Student: The target is an ABM domain-containing protein from the Bacteroidota/Chlorobiota group.

Its sequence is: MPVPTALADPTLARCDRGTVRLCRCCGHVALWFNGIALTMTREEMGTMRDTLDAVREAAARPGAVWGWSLRAETGRQKVVFELWGDDADVLANLLHEADAVLDLDAILLQTLGPRPRS

The starting minibinder, 70 residues long, is: GRDPRGRVVVVIEVSDGSSTFILEGVARRASRREARAEERRIAREFLRRIRERRASSGRRRRYRFVAEIV

Predicted starting complex, target first:
């Protein structure tokens, strides 16, 4: 028997190091990564993505090895992610995947659900 | 050990009305000259991203960038 969607918070993205889930009751996004939990709004997730993205392309070079420490300070939480090896890339991709799932759901509702209003 | 002569330290801060994310990174280079070149490259790329963000969305997020050679 499938788990009813209304009773479970859906997983938006998953990898071997973490997950991103949507809390349907408030619309916040719950991130688990390398044992650290962070709850944030979708807008805050976008800010986190921008932070990681600003570094990934700028710092990318063949053979470059970076160690990263990401401090997240929201109104509710202050946590630190230690990002070793490819953790920063994995985390950025996880957040991008989660955001894409949210976008896809919105597109499907517009296409298959109630007709758009003026 | 690390060779402190060629380390680049980068701090990037992005904030909005409710949150701040601070990413600090360290990378090694073979010399201080190479580290300084890397610092300048990263700074140029970050400034490009700020310009793109301000052109597309305006004032939703604030960006701050610092790079140092250690």
């Amino acid at each position: 028997m499938p788990v009813p969607t209304a009773l479970a918070d859906p997983t938006l993205a998953r990898c071997d190091r973490g997950t991103v889930r949507l809390c349907r009751c408030c619309g916040h996004v719950a991130l688990w990564f390398n044992g650290i939990a962070l709850t944030m709004t979708r807008e805050e997730m976008g800010t986190m993505r921008d932070t990681l993205d600003a570094v990934r392309e700028a710092a990318a070079r063949p053979g470059a090895v970076w160690g990263w420490s990401l401090r997240a300070e929201t109104g509710r939480q202050k946590v630190v992610f230690e990002l070793w090896g490819d953790d920063a890339d994995v985390l950025a991709n996880l957040l991008h995947e989660a955001d894409a799932v949210l976008d896809l759901d919105a597109i499907l509702l517009q296409t298959l659900g109630p007709r758009p209003r003026s | 050990g690390r060779d402190p002569r060629g380390r680049v330290v980068v701090v990037i801060e992005v904030s909005d009305g409710s949150s701040t994310f601070i990413l600090e990174g360290v990378a090694r280079r073979a010399s201080r000259r190479e580290a300084r070149a890397e610092e300048r490259r990263i700074a140029r790329e970050f400034l490009r991203r700020i310009r793109e963000r301000r052109a597309s969305s305006g004032r939703r997020r604030r960006y701050r960038f610092v790079a140092e050679i250690v």

What is the site like?

Tutor: It combines a helical face with an exposed strand edge, which pairs with the binder's second strand. All structures and effects here come from computation, not experiment. Each variant is compared with its parent, the best design so far, and its mutations carry forward only if it improves on that parent.

Student: Are T20H and R53N likely to hurt the interaction?

Tutor: Yes, they likely hurt it. Binder position 20 keeps its backbone hydrogen bond to target E73. In the binder's helix, however, R53 forms a salt bridge with target D50, which the short, neutral asparagine hardly reaches. That is the more plausible cost.

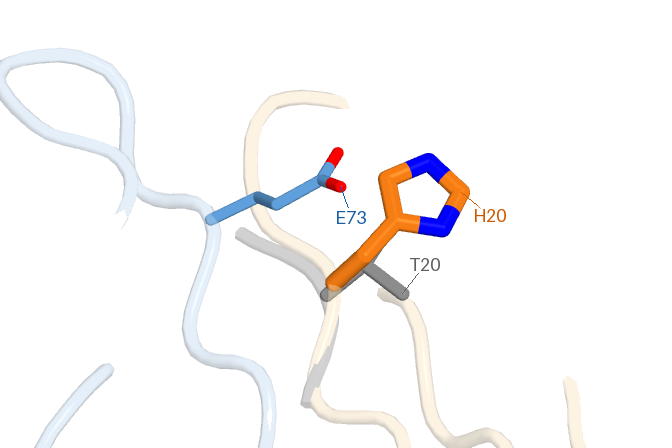
T20H is shown beside target E73, with the old side chain gray, the new one orange and the target blue. Here and below, any dashes link polar atoms that lie close in one sampled model; the discussion ignores those that don't recur across predictions.

Student: How do S15M and E38R alter the interaction?

Tutor: It is predicted to be greatly diminished, with no reliable placement of the binder. S15, in the first strand, only grazes target T47, but the helix's E38 pairs with target R61. Reversing that charge probably turns attraction into repulsion.

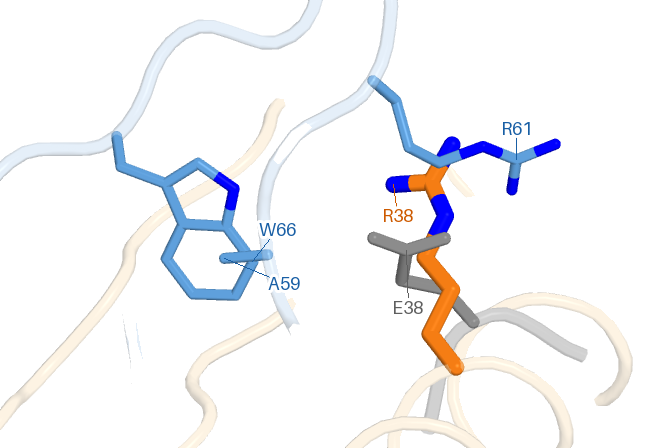
E38R is laid onto the parent's pose near target A59, R61 and W66.

Student: So if I introduce E45K and R61S, does binding go down?

Tutor: Yes, predicted binding drops sharply, and the complex becomes uncertain. In the parent, E45 rests against target A58. The binder's own R61, in a loop, hydrogen-bonds to target T47 and pairs with D50, and serine lacks the reach and charge to replace it.

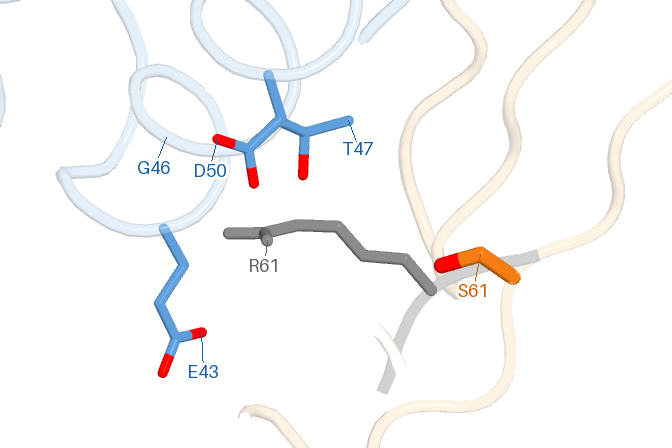
Binder R61S is shown with target E43, G46, T47 and D50.

Student: Would T20W, L23A and A27V hurt the interaction?

Tutor: No, it probably stays about the same. All three lie in the pairing strand. L23 nestles among target T51, L52, V55, W68 and L70, whereas alanine reaches only W68. Meanwhile W20 adds packing against target E73, perhaps compensating, and position 27 shifts from target W66 to V65.

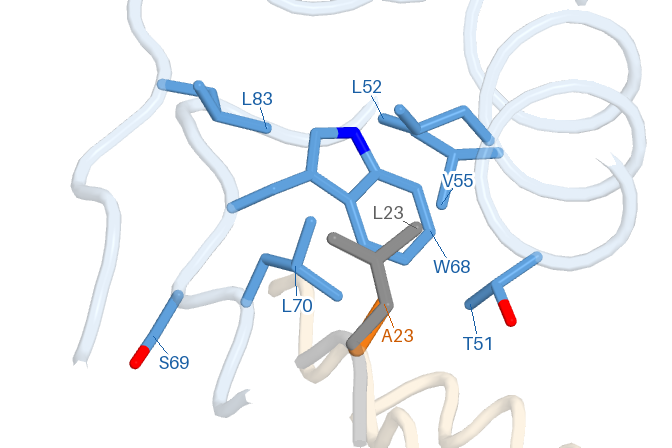
L23A is shown among target T51, L52, V55, W68 and L70.

Student: What do F21T, R28H and R53M do to the interaction?

Tutor: It is predicted to weaken. From the pairing strand, the F21 ring spans target E44, T47, M48, T51, L70 and A72, while threonine retains just T51. M53 still touches target D50 but cannot form a salt bridge. Either loss could matter; position 28 only brushes target V65 before and after.

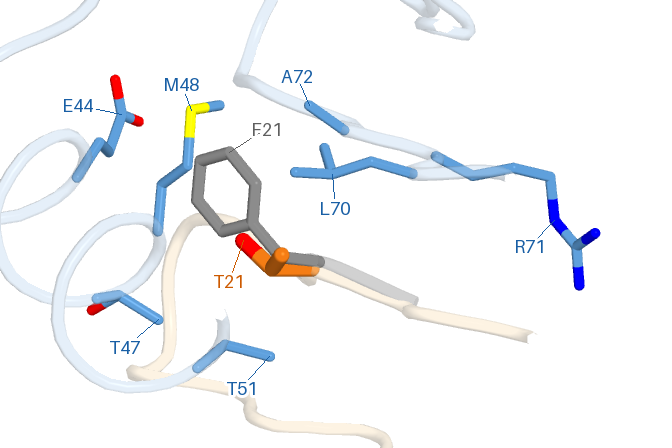
F21T is shown among target E44, T47, M48, T51, L70 and A72.

Student: With S15T and R49Y, does binding go down?

Tutor: No, predicted binding holds roughly steady. On the binder's helix, position 49 gives up target D53, A54 and a salt bridge to E57, and lies against D50 instead. That bridge therefore seems replaceable. T15 makes no lasting contact.

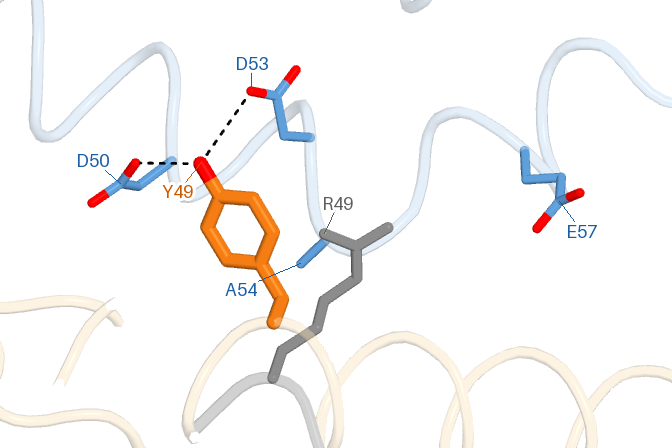
R49Y is shown with target D50, D53, A54 and E57.

Student: Are A27E, E45N and R49W likely to hurt?

Tutor: No, they should help greatly, and this variant becomes the parent. W49 loses arginine's salt bridge but spreads its broad ring over target D50, D53, A54 and E57. E27 keeps target W66 and gains a salt bridge to target R61, while N45 adds a hydrogen bond to the backbone of target A58. Any of these may contribute, outweighing a lost backbone bond between binder V26 and target G67.

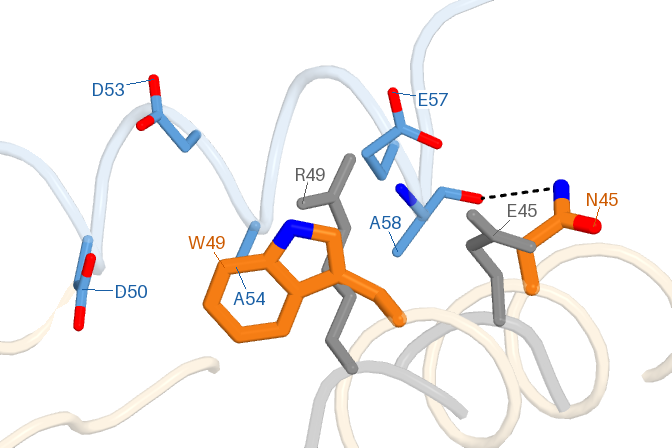
R49W and E45N are shown along target D50, D53, A54, E57 and A58.

Student: How do S15L and G25Y change the interaction?

Tutor: It is expected to be much weaker, and no dependable arrangement emerges. G25, in the pairing strand, lightly touches target W66, G67 and W68, so tyrosine may find no room. A cost from L15, near target T47, remains possible.

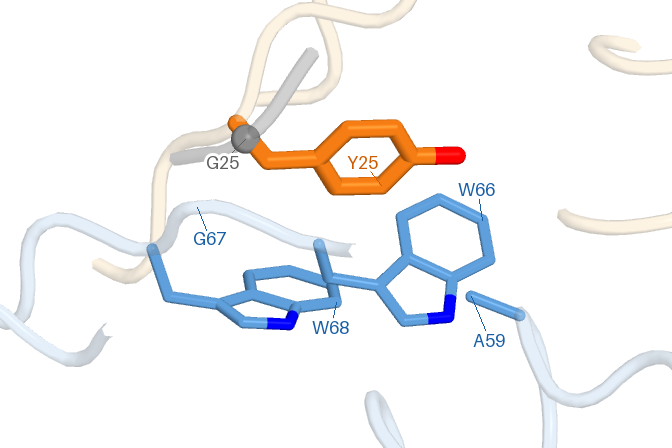
G25Y is shown near target A59, W66, G67 and W68.

Student: If I introduce E24D and I42E, does binding fall?

Tutor: Yes, it is predicted to fall steeply. The helix's I42 sits against target A58, A59 and W66, but glutamate keeps only A58. A charge on this nonpolar patch probably costs more than D24 gains through its new salt bridge to target R71.

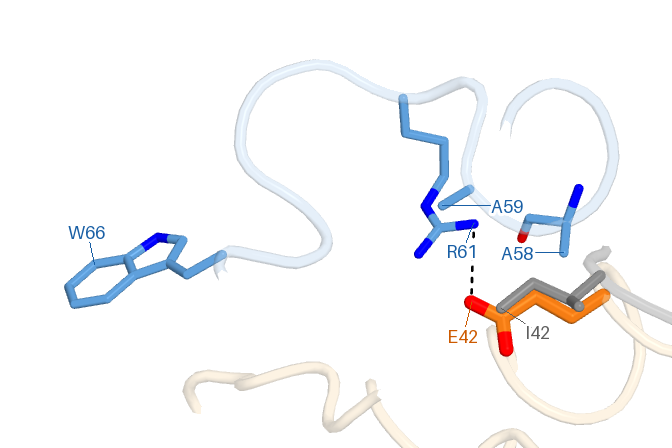
I42E is shown with target A58, A59, R61 and W66.

Student: Would V10L, V14L and F21V harm the interaction?

Tutor: Yes, likely severely, leaving the binder's position unresolved. In the parent's first strand, V10 meets target W66 and W68, and V14 meets T47, D50 and T51. Enlarging both while removing the F21 ring may crowd some spots and hollow out another.

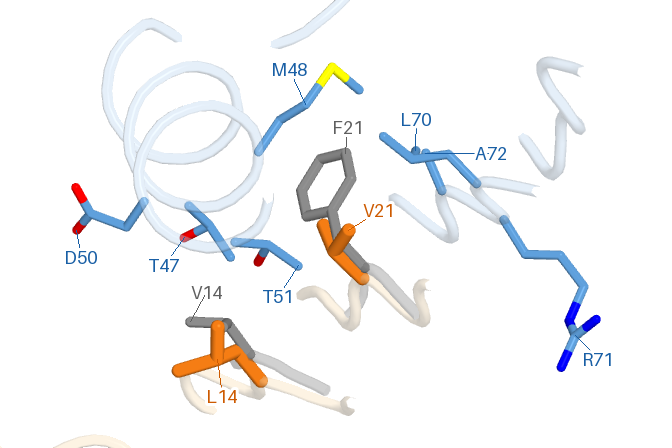
F21V and V14L are shown with target T47, M48, D50, T51, L70 and A72.

Student: What is the effect of V14I, F21H and G25P?

Tutor: The predicted interaction is greatly diminished, without a trustworthy structure to inspect. Histidine brings polarity to the largely nonpolar pocket around F21, proline may distort the pairing strand, and isoleucine adds bulk near target T51. Their effects cannot be separated.

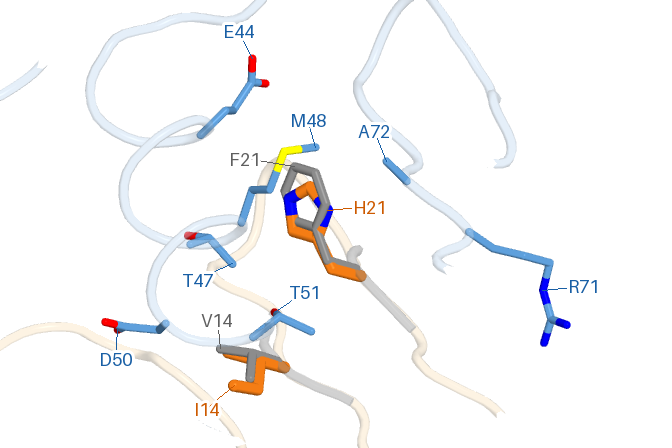
F21H and V14I are shown with target E44, T47, M48, D50, T51 and A72.

Student: Does binding go down with I22T and E52R?

Tutor: No, predicted binding goes up, making this the parent. E52 has no stable partner on the target, whereas R52 reaches from the helix to form a salt bridge with target E57. That seems the likelier cause, since T22 preserves isoleucine's backbone bond and packing with target R71.

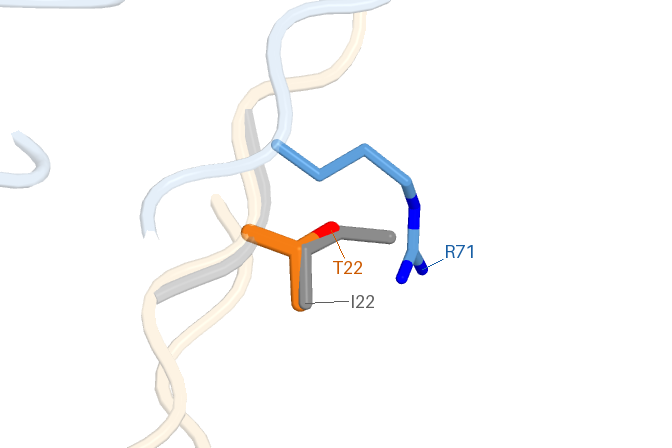
I22T is shown beside target R71.

Student: Are F21L and E24M likely to hurt?

Tutor: Yes, they likely hurt a lot. Leucine keeps much of the pocket but misses target M40 and E44, and binder V10, I12 and V14 also shed contacts. M24 retains the backbone bond to target S69, so suspicion falls mainly on the missing ring.

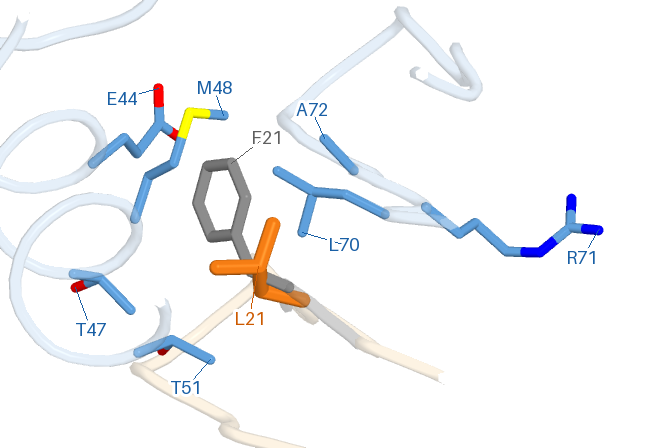
F21L is shown among target E44, T47, M48, T51, L70 and A72.

Student: How do V14A and L23M alter the interaction?

Tutor: It is predicted to be enhanced, and both carry forward. M23 touches the same target residues as leucine, while A14 draws back from T47, D50 and T51. Binder R61 gains a bond to the backbone of target E43, and F21 loses target L70. Flexible methionine may fit more comfortably, but the contacts do not clearly explain the gain.

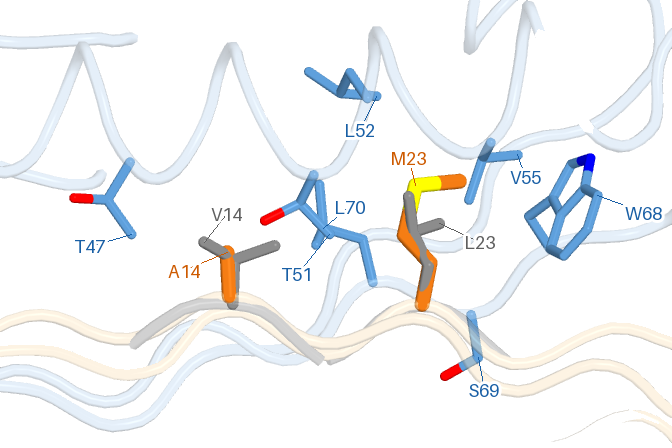
L23M and V14A are shown with target T47, T51, L52, V55, W68 and L70.

Student: So with M23F, I42T and R52K, does binding drop?

Tutor: Yes, it is expected to drop. K52 does not maintain the bridge to target E57, and the smaller T42 loses target A59. F23 keeps methionine's partners, though its bulk may explain why neighboring F21 loses target T51.

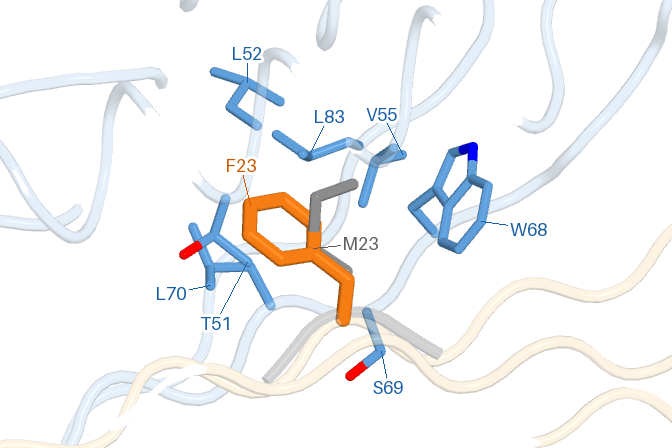
M23F is shown among target T51, L52, V55, W68 and L70.

Student: Would I42L and Y63G hurt the interaction?

Tutor: Yes, likely by a large margin. Y63, in the third strand, both touches and hydrogen-bonds to target D50; glycine does neither and may loosen the strand. L42 also loses target A58, so both mutations could contribute.

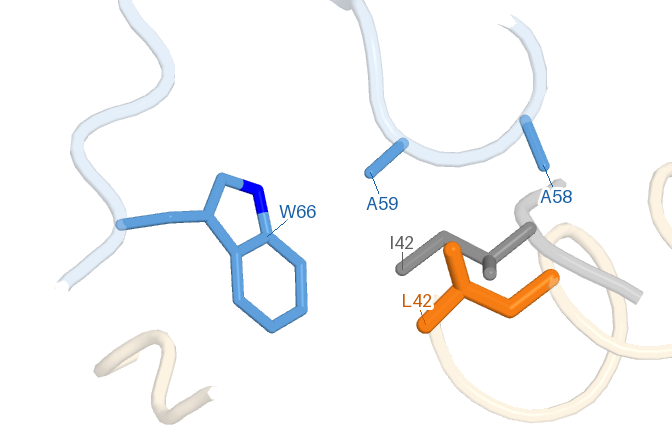
I42L is shown with target A58, A59 and W66.

Student: Which design comes out best?

Tutor: The one carrying V14A, I22T, L23M, A27E, E45N, R49W and E52R. It has a confidently modelled interface and is predicted to bind far better than the start.

Its sequence is: GRDPRGRVVVVIEASDGSSTFTMEGVERRASRREARAEERRIARNFLRWIRRRRASSGRRRRYRFVAEIV

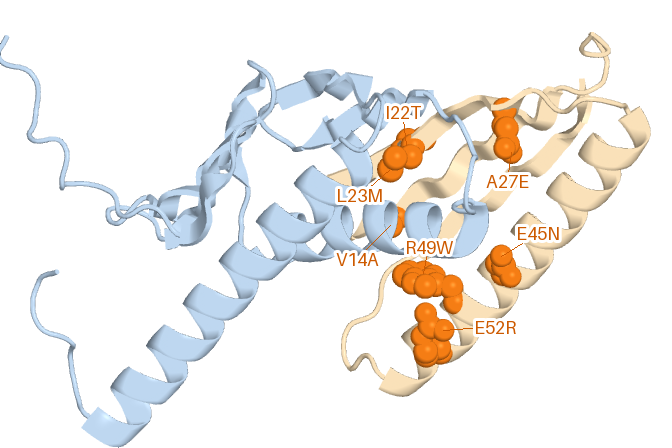
The final complex shows the target in pale blue and the binder in pale orange, with side chains that differ from the start as orange spheres.

Student: What does this target want from a binder?

Tutor: The mutations come in groups, so individual preferences are inferences. The predictions favor a strand pairing with target S69, R71 and E73, with phenylalanine at binder position 21 and methionine at 23 between the target's helix and strand. On the binder's helix, they favor isoleucine at 42 against target A58, A59 and W66, asparagine at 45, and a broad tryptophan at 49.

Around that core, they favor complementary polar groups: binder E27 and E38 for target R61, binder R52 for target E57, and binder R53, R61 and Y63 for target D50. They argue against removing those partners, replacing the F21 ring, putting a charge at 42, or placing a bulky residue or proline at 25.